Engineer: How does a small binder hold a surface where exposed aromatic rings lie among acidic and basic side chains? That is the problem at this site on PBS lyase from Clostridium.

The target sequence is MKHQKGALIINIPLVTQQTGKGDIMDVDILRQELKNNNIDNAIRIIEEFGENKFYESLPYLIKCFEDTNNHKLRNTIAIALADIGDQSALKPIINALNDPKTIGKRGTLLYALGFFDYSPYIELLTNLIISGNFEESRQSLSLLEAIDINIEHEVIDECTKKINKDIKRQEEKIEFLLEAIDILESLKK

The starting 65-residue minibinder is RTKKRLYAEFFEFLEDFRERNGIDYSDSDDDDDDDDASGSGSSADAFEFMEEAWELVQEFLARLD

This is the structural model for those sequences.
């Protein structure tokens, strides 16, 4: 076989080494920074991976996201996952929202969730509206408002039933507190 | 990209502000130490600030696109 048109197959390894003018993105560089506990450097690299939609990093980013106990690192990875936009990151984000280690630090996670098709998780959003903290409940309501597809009536009925049950529970608590006030006021005599 | 990073910084600020002012614990039915006087502006003032900040930041960031 002659070689006058230079098969691209022979040059494949050289093309895969470089993705831009002098910029080389490499998952092993991130792996080394995390191994050395260089969190600030890892954050900058993760932001670059997201900005450039570096899909090769996706499996490692998901692993780091699931493993980390550092809130800033986890949130940085969540943004990179949203920038890349591959739906395989949806379940990891959902799992993080249910994990006790993220309590109080879920604002960025819920924001990142909005970049995926989260419509299968209306029950999670409903639970956060009922019992979430300030930002969890407000972001979850915003995520519900942003759904622009029709949802099965049974799913909606289950969610509204949960909300109505909590409304009734709150009304009962209010009545109990009002009784306590009446008792206290009667002690002023 | 810049928009997403600004949202993340806003949530980091909001979460820190909420914790410093005890708001997470004031809305819980299992904790009544909401009578704490550690905040000079009280929990009600801090909560109102968070609502105003939430609305303002959402409107600002929505316009960046």
């Amino acid at each position: 076989m002659k070689h006058q048109k230079g098969a691209l197959i022979i040059n494949i390894p050289l093309v895969t080494q470089q993705t831009g003018k002098g910029d080389i993105m490499d998952v092993d560089i991130l792996r080394q920074e995390l191994k050395n506990n260089n969190i600030d450097n890892a954050i900058r690299i993760i932001e670059e991976f997201g900005e450039n939609k570096f899909y090769e990093s996706l499996p490692y980013l998901i692993k780091c996201f699931e493993d980390t106990n550092n809130h800033k690192l986890r949130n940085t990875i969540a943004i990179a996952l949203a920038d890349i936009g591959d739906q395989s990151a949806l379940k990891p984000i959902i799992n993080a929202l249910n994990d006790p280690k993220t309590i109080g630090k879920r604002g960025t996670l819920l924001y990142a969730l909005g970049f995926f098709d989260y419509s299968p998780y209306i029950e999670l959003l409903t639970n956060l509206i009922i019992s979430g903290n300030f930002e969890e409940s407000r972001q979850s309501l915003s995520l519900l408002e942003a759904i622009d597809i029709n949802i099965e009536h049974e799913v909606i009925d289950e969610c509204t039933k949960k909300i109505n049950k909590d409304i009734k529970r709150q009304e009962e608590k209010i009545e109990f507190l009002l009784e306590a006030i009446d008792i206290l006021e009667s002690l002023k005599k | 990209r810049t928009k997403k990073r600004l949202y993340a910084e806003f949530f980091e600020f909001l979460e820190d502000f909420r914790e410093r002012n005890g708001i997470d614990y004031s809305d819980s039915d299992d904790d009544d130490d909401d009578d704490d006087a550690s905040g000079s502006g009280s929990s009600a003032d801090a909560f109102e600030f968070m609502e105003e900040a939430w609305e303002l930041v959402q409107e600002f960031l929505a316009r960046l696109d």

Analyst: It has to cover the rings while meeting the charges. The binder's first helix runs past the target's Ile79, Tyr111 and Gly107, and its second covers Phe134. Every structure and binding effect here is computed, not measured.

Engineer: What happens when the binder's Tyr25 goes to Asp?

Analyst: Computed binding goes up. Tyr25, in the loop between the helices, has no lasting contact, whereas Asp rests against the target's Asn133. A small polar group may suit that polar edge. Binder Arg5 also gains a salt bridge to target Glu51. This becomes the best design so far.

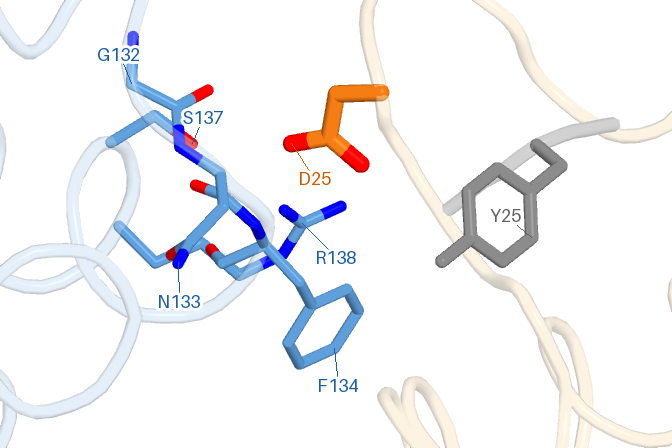
Tyr25 to Asp near target Asn133 and Phe134, with the old side chain gray, the new orange and target residues blue. These views use one predicted model apiece and draw its polar contacts as dashes; some don't hold up in repeat predictions, and the text doesn't count them.

Engineer: And Arg18 to Tyr with Asp25 to Asn?

Analyst: Predicted affinity is lower, so neither stays. Arg18, in the first helix, forms a salt bridge with the target's Glu135 and a hydrogen bond to the Gly104 backbone. Tyr trades these for packing on Phe134, while Asn25 lets go of target Asn133. Either lost charge could matter.

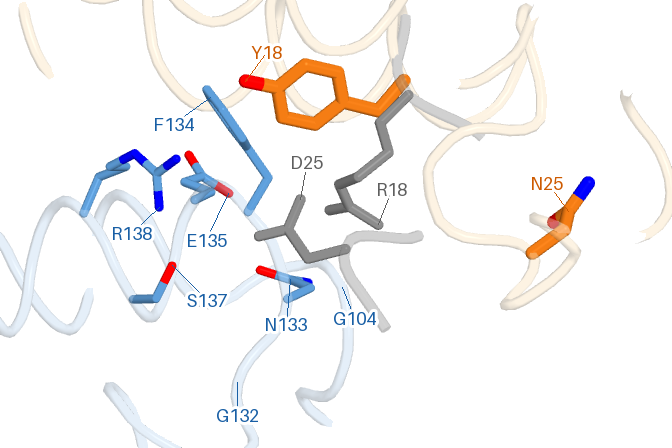
Arg18 to Tyr and Asp25 to Asn, with target Gly104, Asn133, Phe134 and Glu135.

Engineer: What about Ala8 to Gln with Leu61 to Met?

Analyst: This candidate has higher predicted affinity, and both replacements carry forward. Ala8, in the first helix, touches the target's Ile79 and Thr108. Gln keeps those, reaches Asn75 and hydrogen-bonds to Thr76, as suits a long side chain with an amide tip. Position 61 stays off the target, making Gln the likelier cause, though it is not isolated.

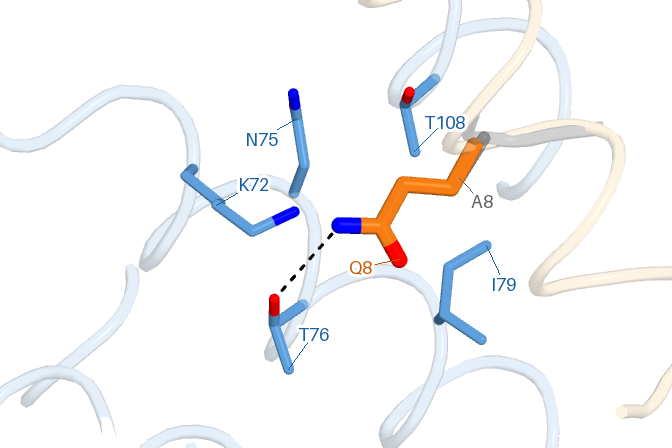
Ala8 to Gln, with target Asn75, Thr76, Ile79 and Thr108.

Engineer: How does Glu15 to Lys with Asp25 to Ala fare?

Analyst: Computed binding goes down sharply, and no reliable complex emerges. In the best design so far, Glu15 lies against the target's Gly104 and Lys105 and hydrogen-bonds to the Gly107 backbone, while Asp25 bonds to the Phe134 backbone. Neither new side chain can accept a hydrogen bond, which may outweigh relieving the like-charge pairing of Glu15 with target Glu135.

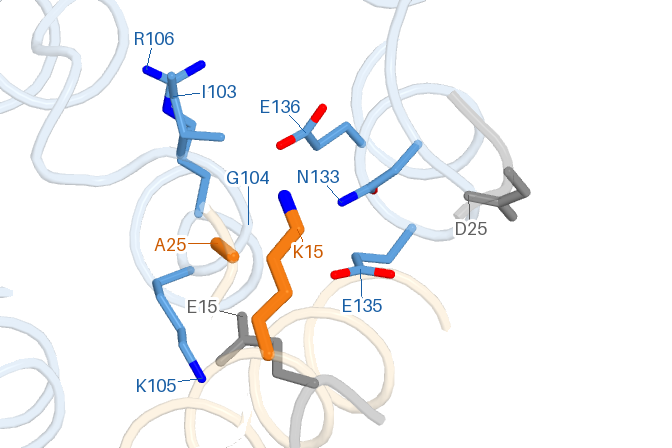
Glu15 to Lys and Asp25 to Ala, overlaid on the earlier pose near target Gly104, Lys105, Asn133 and Glu135.

Engineer: What does Asp33 to Pro do?

Analyst: Predicted affinity is essentially unchanged. Neither residue holds onto the target from this loop position, which seems to tolerate a stiffer backbone. Asp stays.

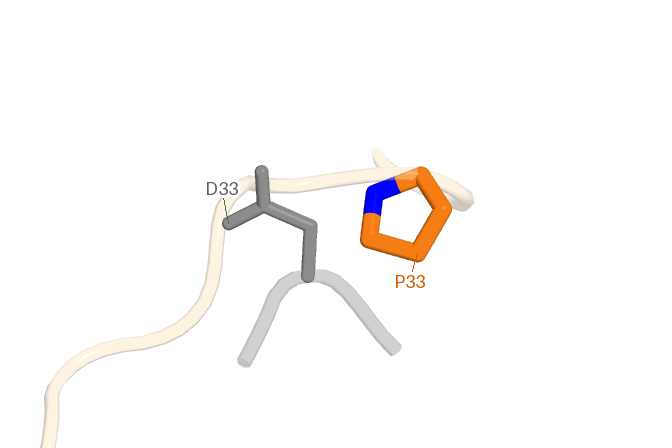
Asp33 to Pro, with no target residue close enough to draw.

Engineer: Suppose the binder's Arg5 goes to Leu and its Glu51 to Asp.

Analyst: Computed binding goes down, and both are dropped. Arg5, in the first helix, forms salt bridges with the target's Glu47 and Glu51, whereas Leu only grazes Glu47 and Ile79. The binder's Asp51, in the second helix, still meets target Phe134 and Arg138. That points tentatively to the lost positive charge facing an acidic patch.

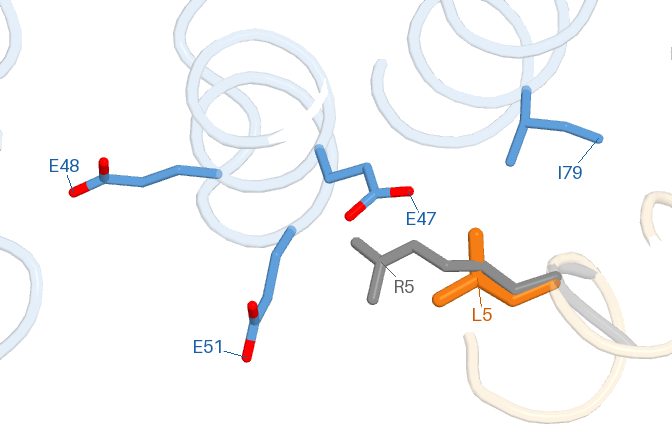
Arg5 to Leu, with target Glu47, Glu51 and Ile79.

Engineer: And Tyr7 to Phe?

Analyst: Computed binding holds level. Both rings pack from the first helix onto the target's Tyr111, so the hydroxyl appears dispensable. The best design so far keeps Tyr.

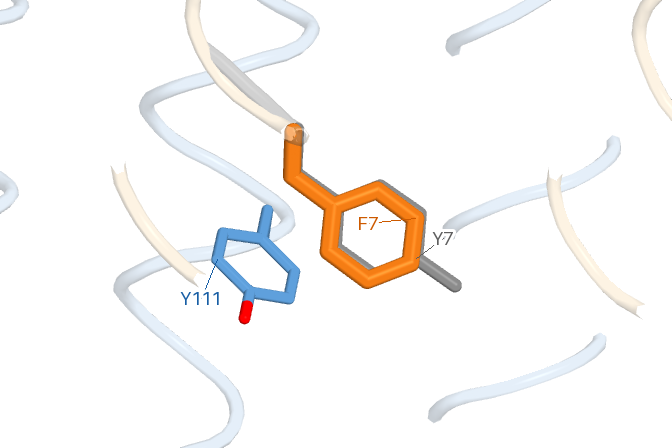
Tyr7 to Phe beside target Tyr111.

Engineer: What if Tyr7 to Phe comes with Ala37 to Gly?

Analyst: Predicted affinity is again about the same, and neither is adopted. Phe still meets the target's Tyr111, and loop position 37 has no stable contact with or without its methyl group.

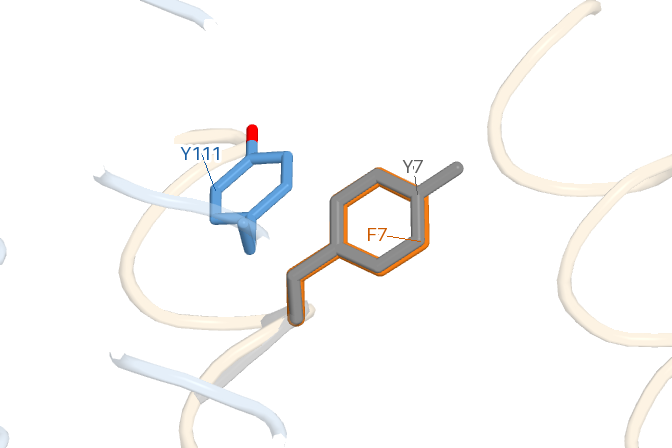
Tyr7 to Phe in this paired candidate, beside target Tyr111.

Engineer: How about Glu12 to Asn with Met50 to Phe?

Analyst: The pair has lower predicted affinity and is set aside. Glu12, in the first helix, makes a salt bridge with the target's Lys72 and a hydrogen bond to Asn75. The shorter, neutral Asn merely brushes Asn75. Phe50, in the second helix, packs on target Phe134 as Met does, but binder Leu14 loses that ring. Lost charge or added bulk could be responsible.

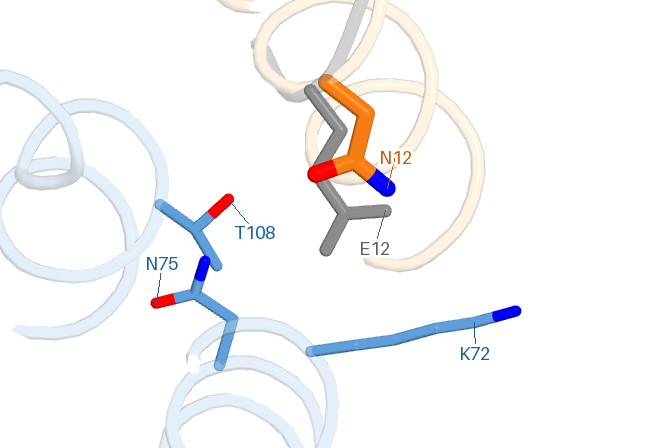
Glu12 to Asn, with target Lys72, Asn75 and Thr108.

Engineer: What comes of Tyr7 to Phe, Phe11 to Met and Phe13 to Pro together?

Analyst: Computed binding goes far down, leaving no dependable pose, so none is kept. Beforehand, Tyr7 meets the target's Tyr111, and Phe11 covers Gly107, Tyr111, Glu135 and Gln139. Phe13 has no lasting target contact, but proline lacks the backbone NH a helix needs and could distort the first helix. This candidate cannot separate the causes.

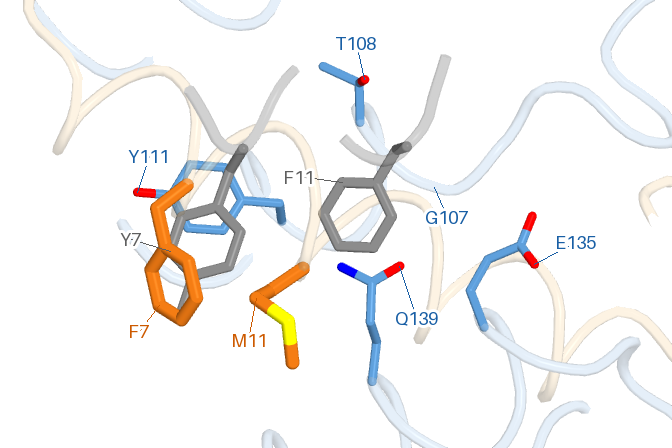
Phe11 to Met and Tyr7 to Phe, overlaid on the earlier pose near target Gly107, Tyr111, Glu135 and Gln139.

Engineer: What about Lys4 to Tyr?

Analyst: Predicted affinity is much lower. Lys4, early in the first helix, lays its carbon chain along the target's Ile79, Ala82, Tyr111 and Phe115 and forms a salt bridge with Asp83. Tyr keeps most of the packing but loses Ala82 and the bridge, and binder Gln8 slips off Ile79. The spot seems to need a slender chain with a positive tip, so Lys stays.

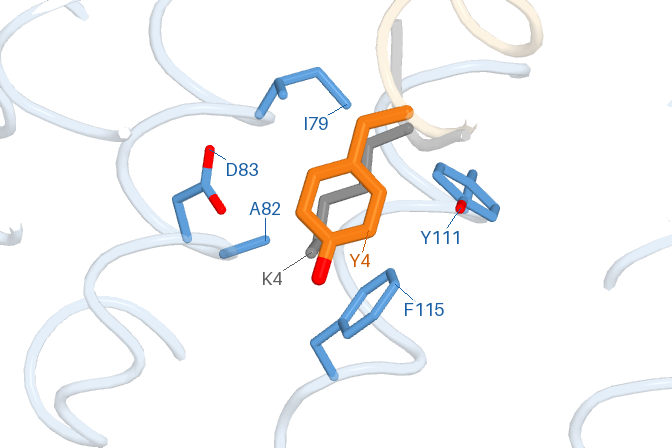
Lys4 to Tyr, with target Ile79, Ala82, Asp83, Tyr111 and Phe115.

Engineer: And Tyr7 to Phe, Glu12 to Val and Arg18 to Pro?

Analyst: Computed binding goes down steeply, with no trustworthy placement, and the set is discarded. Val and Pro cannot recreate the salt bridges from Glu12 to the target's Lys72 and from Arg18 to its Glu135, and both favor helices less. Phe7 is neutral alone, so suspicion falls on the other two.

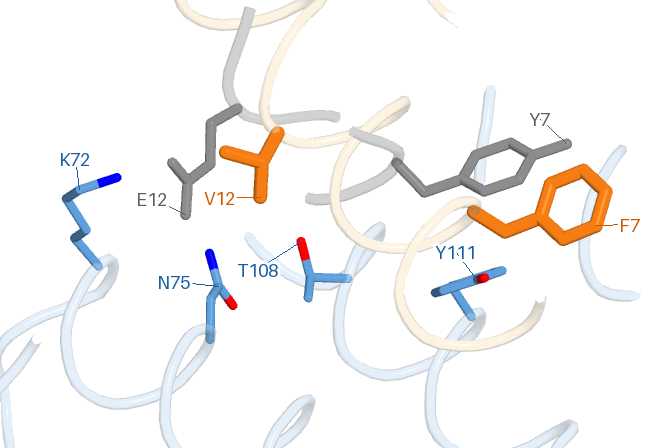
Glu12 to Val and Tyr7 to Phe, overlaid on the earlier pose near target Lys72, Asn75 and Tyr111.

Engineer: How do Tyr7 to Phe, Phe11 to Met and Leu56 to Lys fare?

Analyst: Predicted affinity is higher, making this the best design so far. Phe7 now reaches the target's Gln139 as well as Tyr111. Met11 gives up Tyr111 but keeps Gly107, Glu135 and Gln139, and its flexibility may let the helix settle. Position 56, in the second helix, stays off the target, where Lys may suit solvent. No single replacement can claim the gain, but the result implicates Pro13 in the earlier candidate sharing Phe7 and Met11.

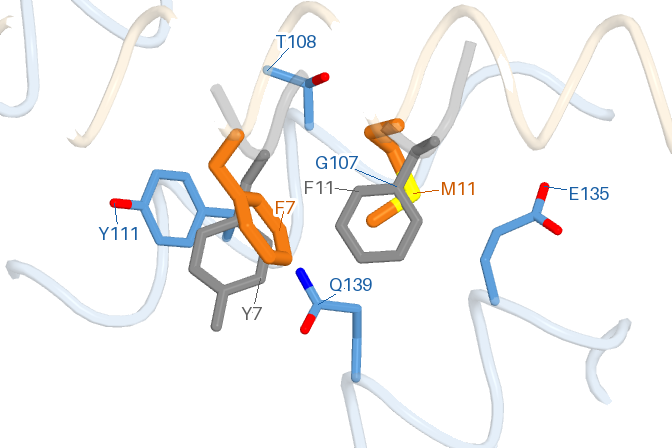
Phe11 to Met and Tyr7 to Phe, with target Gly107, Tyr111, Glu135 and Gln139.

Engineer: What does Asp24 to Pro do?

Analyst: Computed binding goes down, so Asp remains. Neither residue engages the target, and contacts do not explain the drop. Proline might constrain this part of the loop unfavorably.

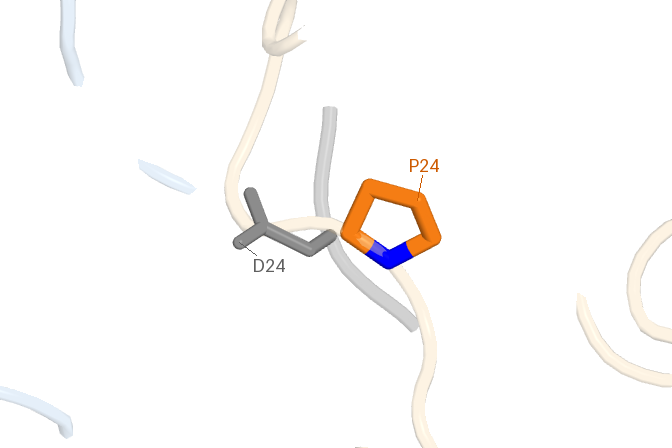
Asp24 to Pro, with no target residue near enough to show.

Engineer: And Gln8 to Ile?

Analyst: Predicted affinity is lower, and Gln is retained. Ile touches only the target's Ile79, losing Asn75, Thr108 and the hydrogen bond to Thr76. Binder Lys4 also loses Ile79 and Ala82. A branched hydrocarbon seems a poor match for this largely polar spot.

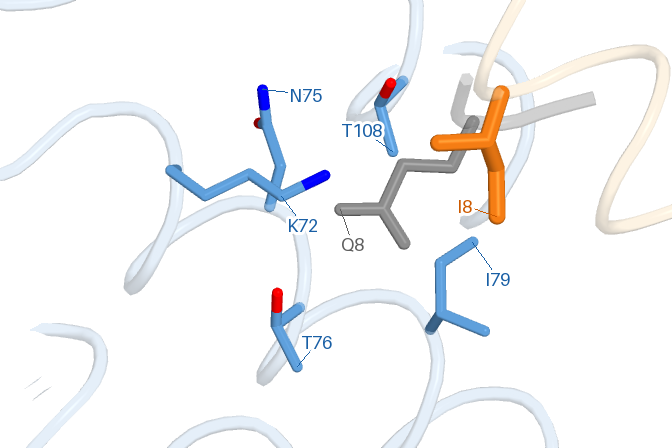
Gln8 to Ile, with target Asn75, Thr76, Ile79 and Thr108.

Engineer: Which design is best overall?

Analyst: The one combining Tyr7 to Phe, Ala8 to Gln, Phe11 to Met, Tyr25 to Asp, Leu56 to Lys and Leu61 to Met. Its predicted affinity is far higher than the starting design's, and its modelled interface is confident, although Asp25 no longer keeps a steady contact.

Its sequence is RTKKRLFQEFMEFLEDFRERNGIDDSDSDDDDDDDDASGSGSSADAFEFMEEAWEKVQEFMARLD

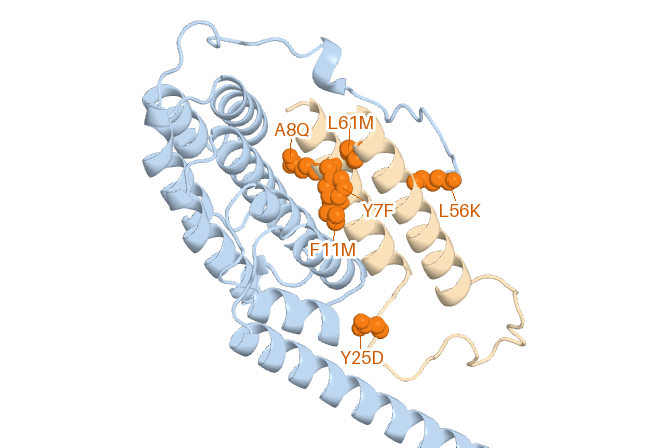
The final complex, target pale blue and binder pale orange, with side chains that differ from the start as orange spheres.

Engineer: So what does this target want from a binder?

Analyst: The predictions favor an intact first helix with matched charges: binder Lys4 against target Asp83, Arg5 against Glu47 and Glu51, Glu12 against Lys72, and Arg18 against Glu135. They also favor binder Glu15 accepting hydrogen bonds from the backbone around target Gly107, and a polar Gln8 reaching target Thr76. Of these, only positions 4 and 8 are tested alone.

For packing, they favor a ring at binder position 7 on target Tyr111, and Met11 over Gly107 in the company of Phe7 and Lys56. The binder's Leu14, Phe47, Met50 and Trp54 surround target Phe134, with binder Glu51 pairing with Arg138. The models argue against trading charged or hydrogen-bonding contacts for hydrophobic bulk, and against proline in the first helix or at loop position 24.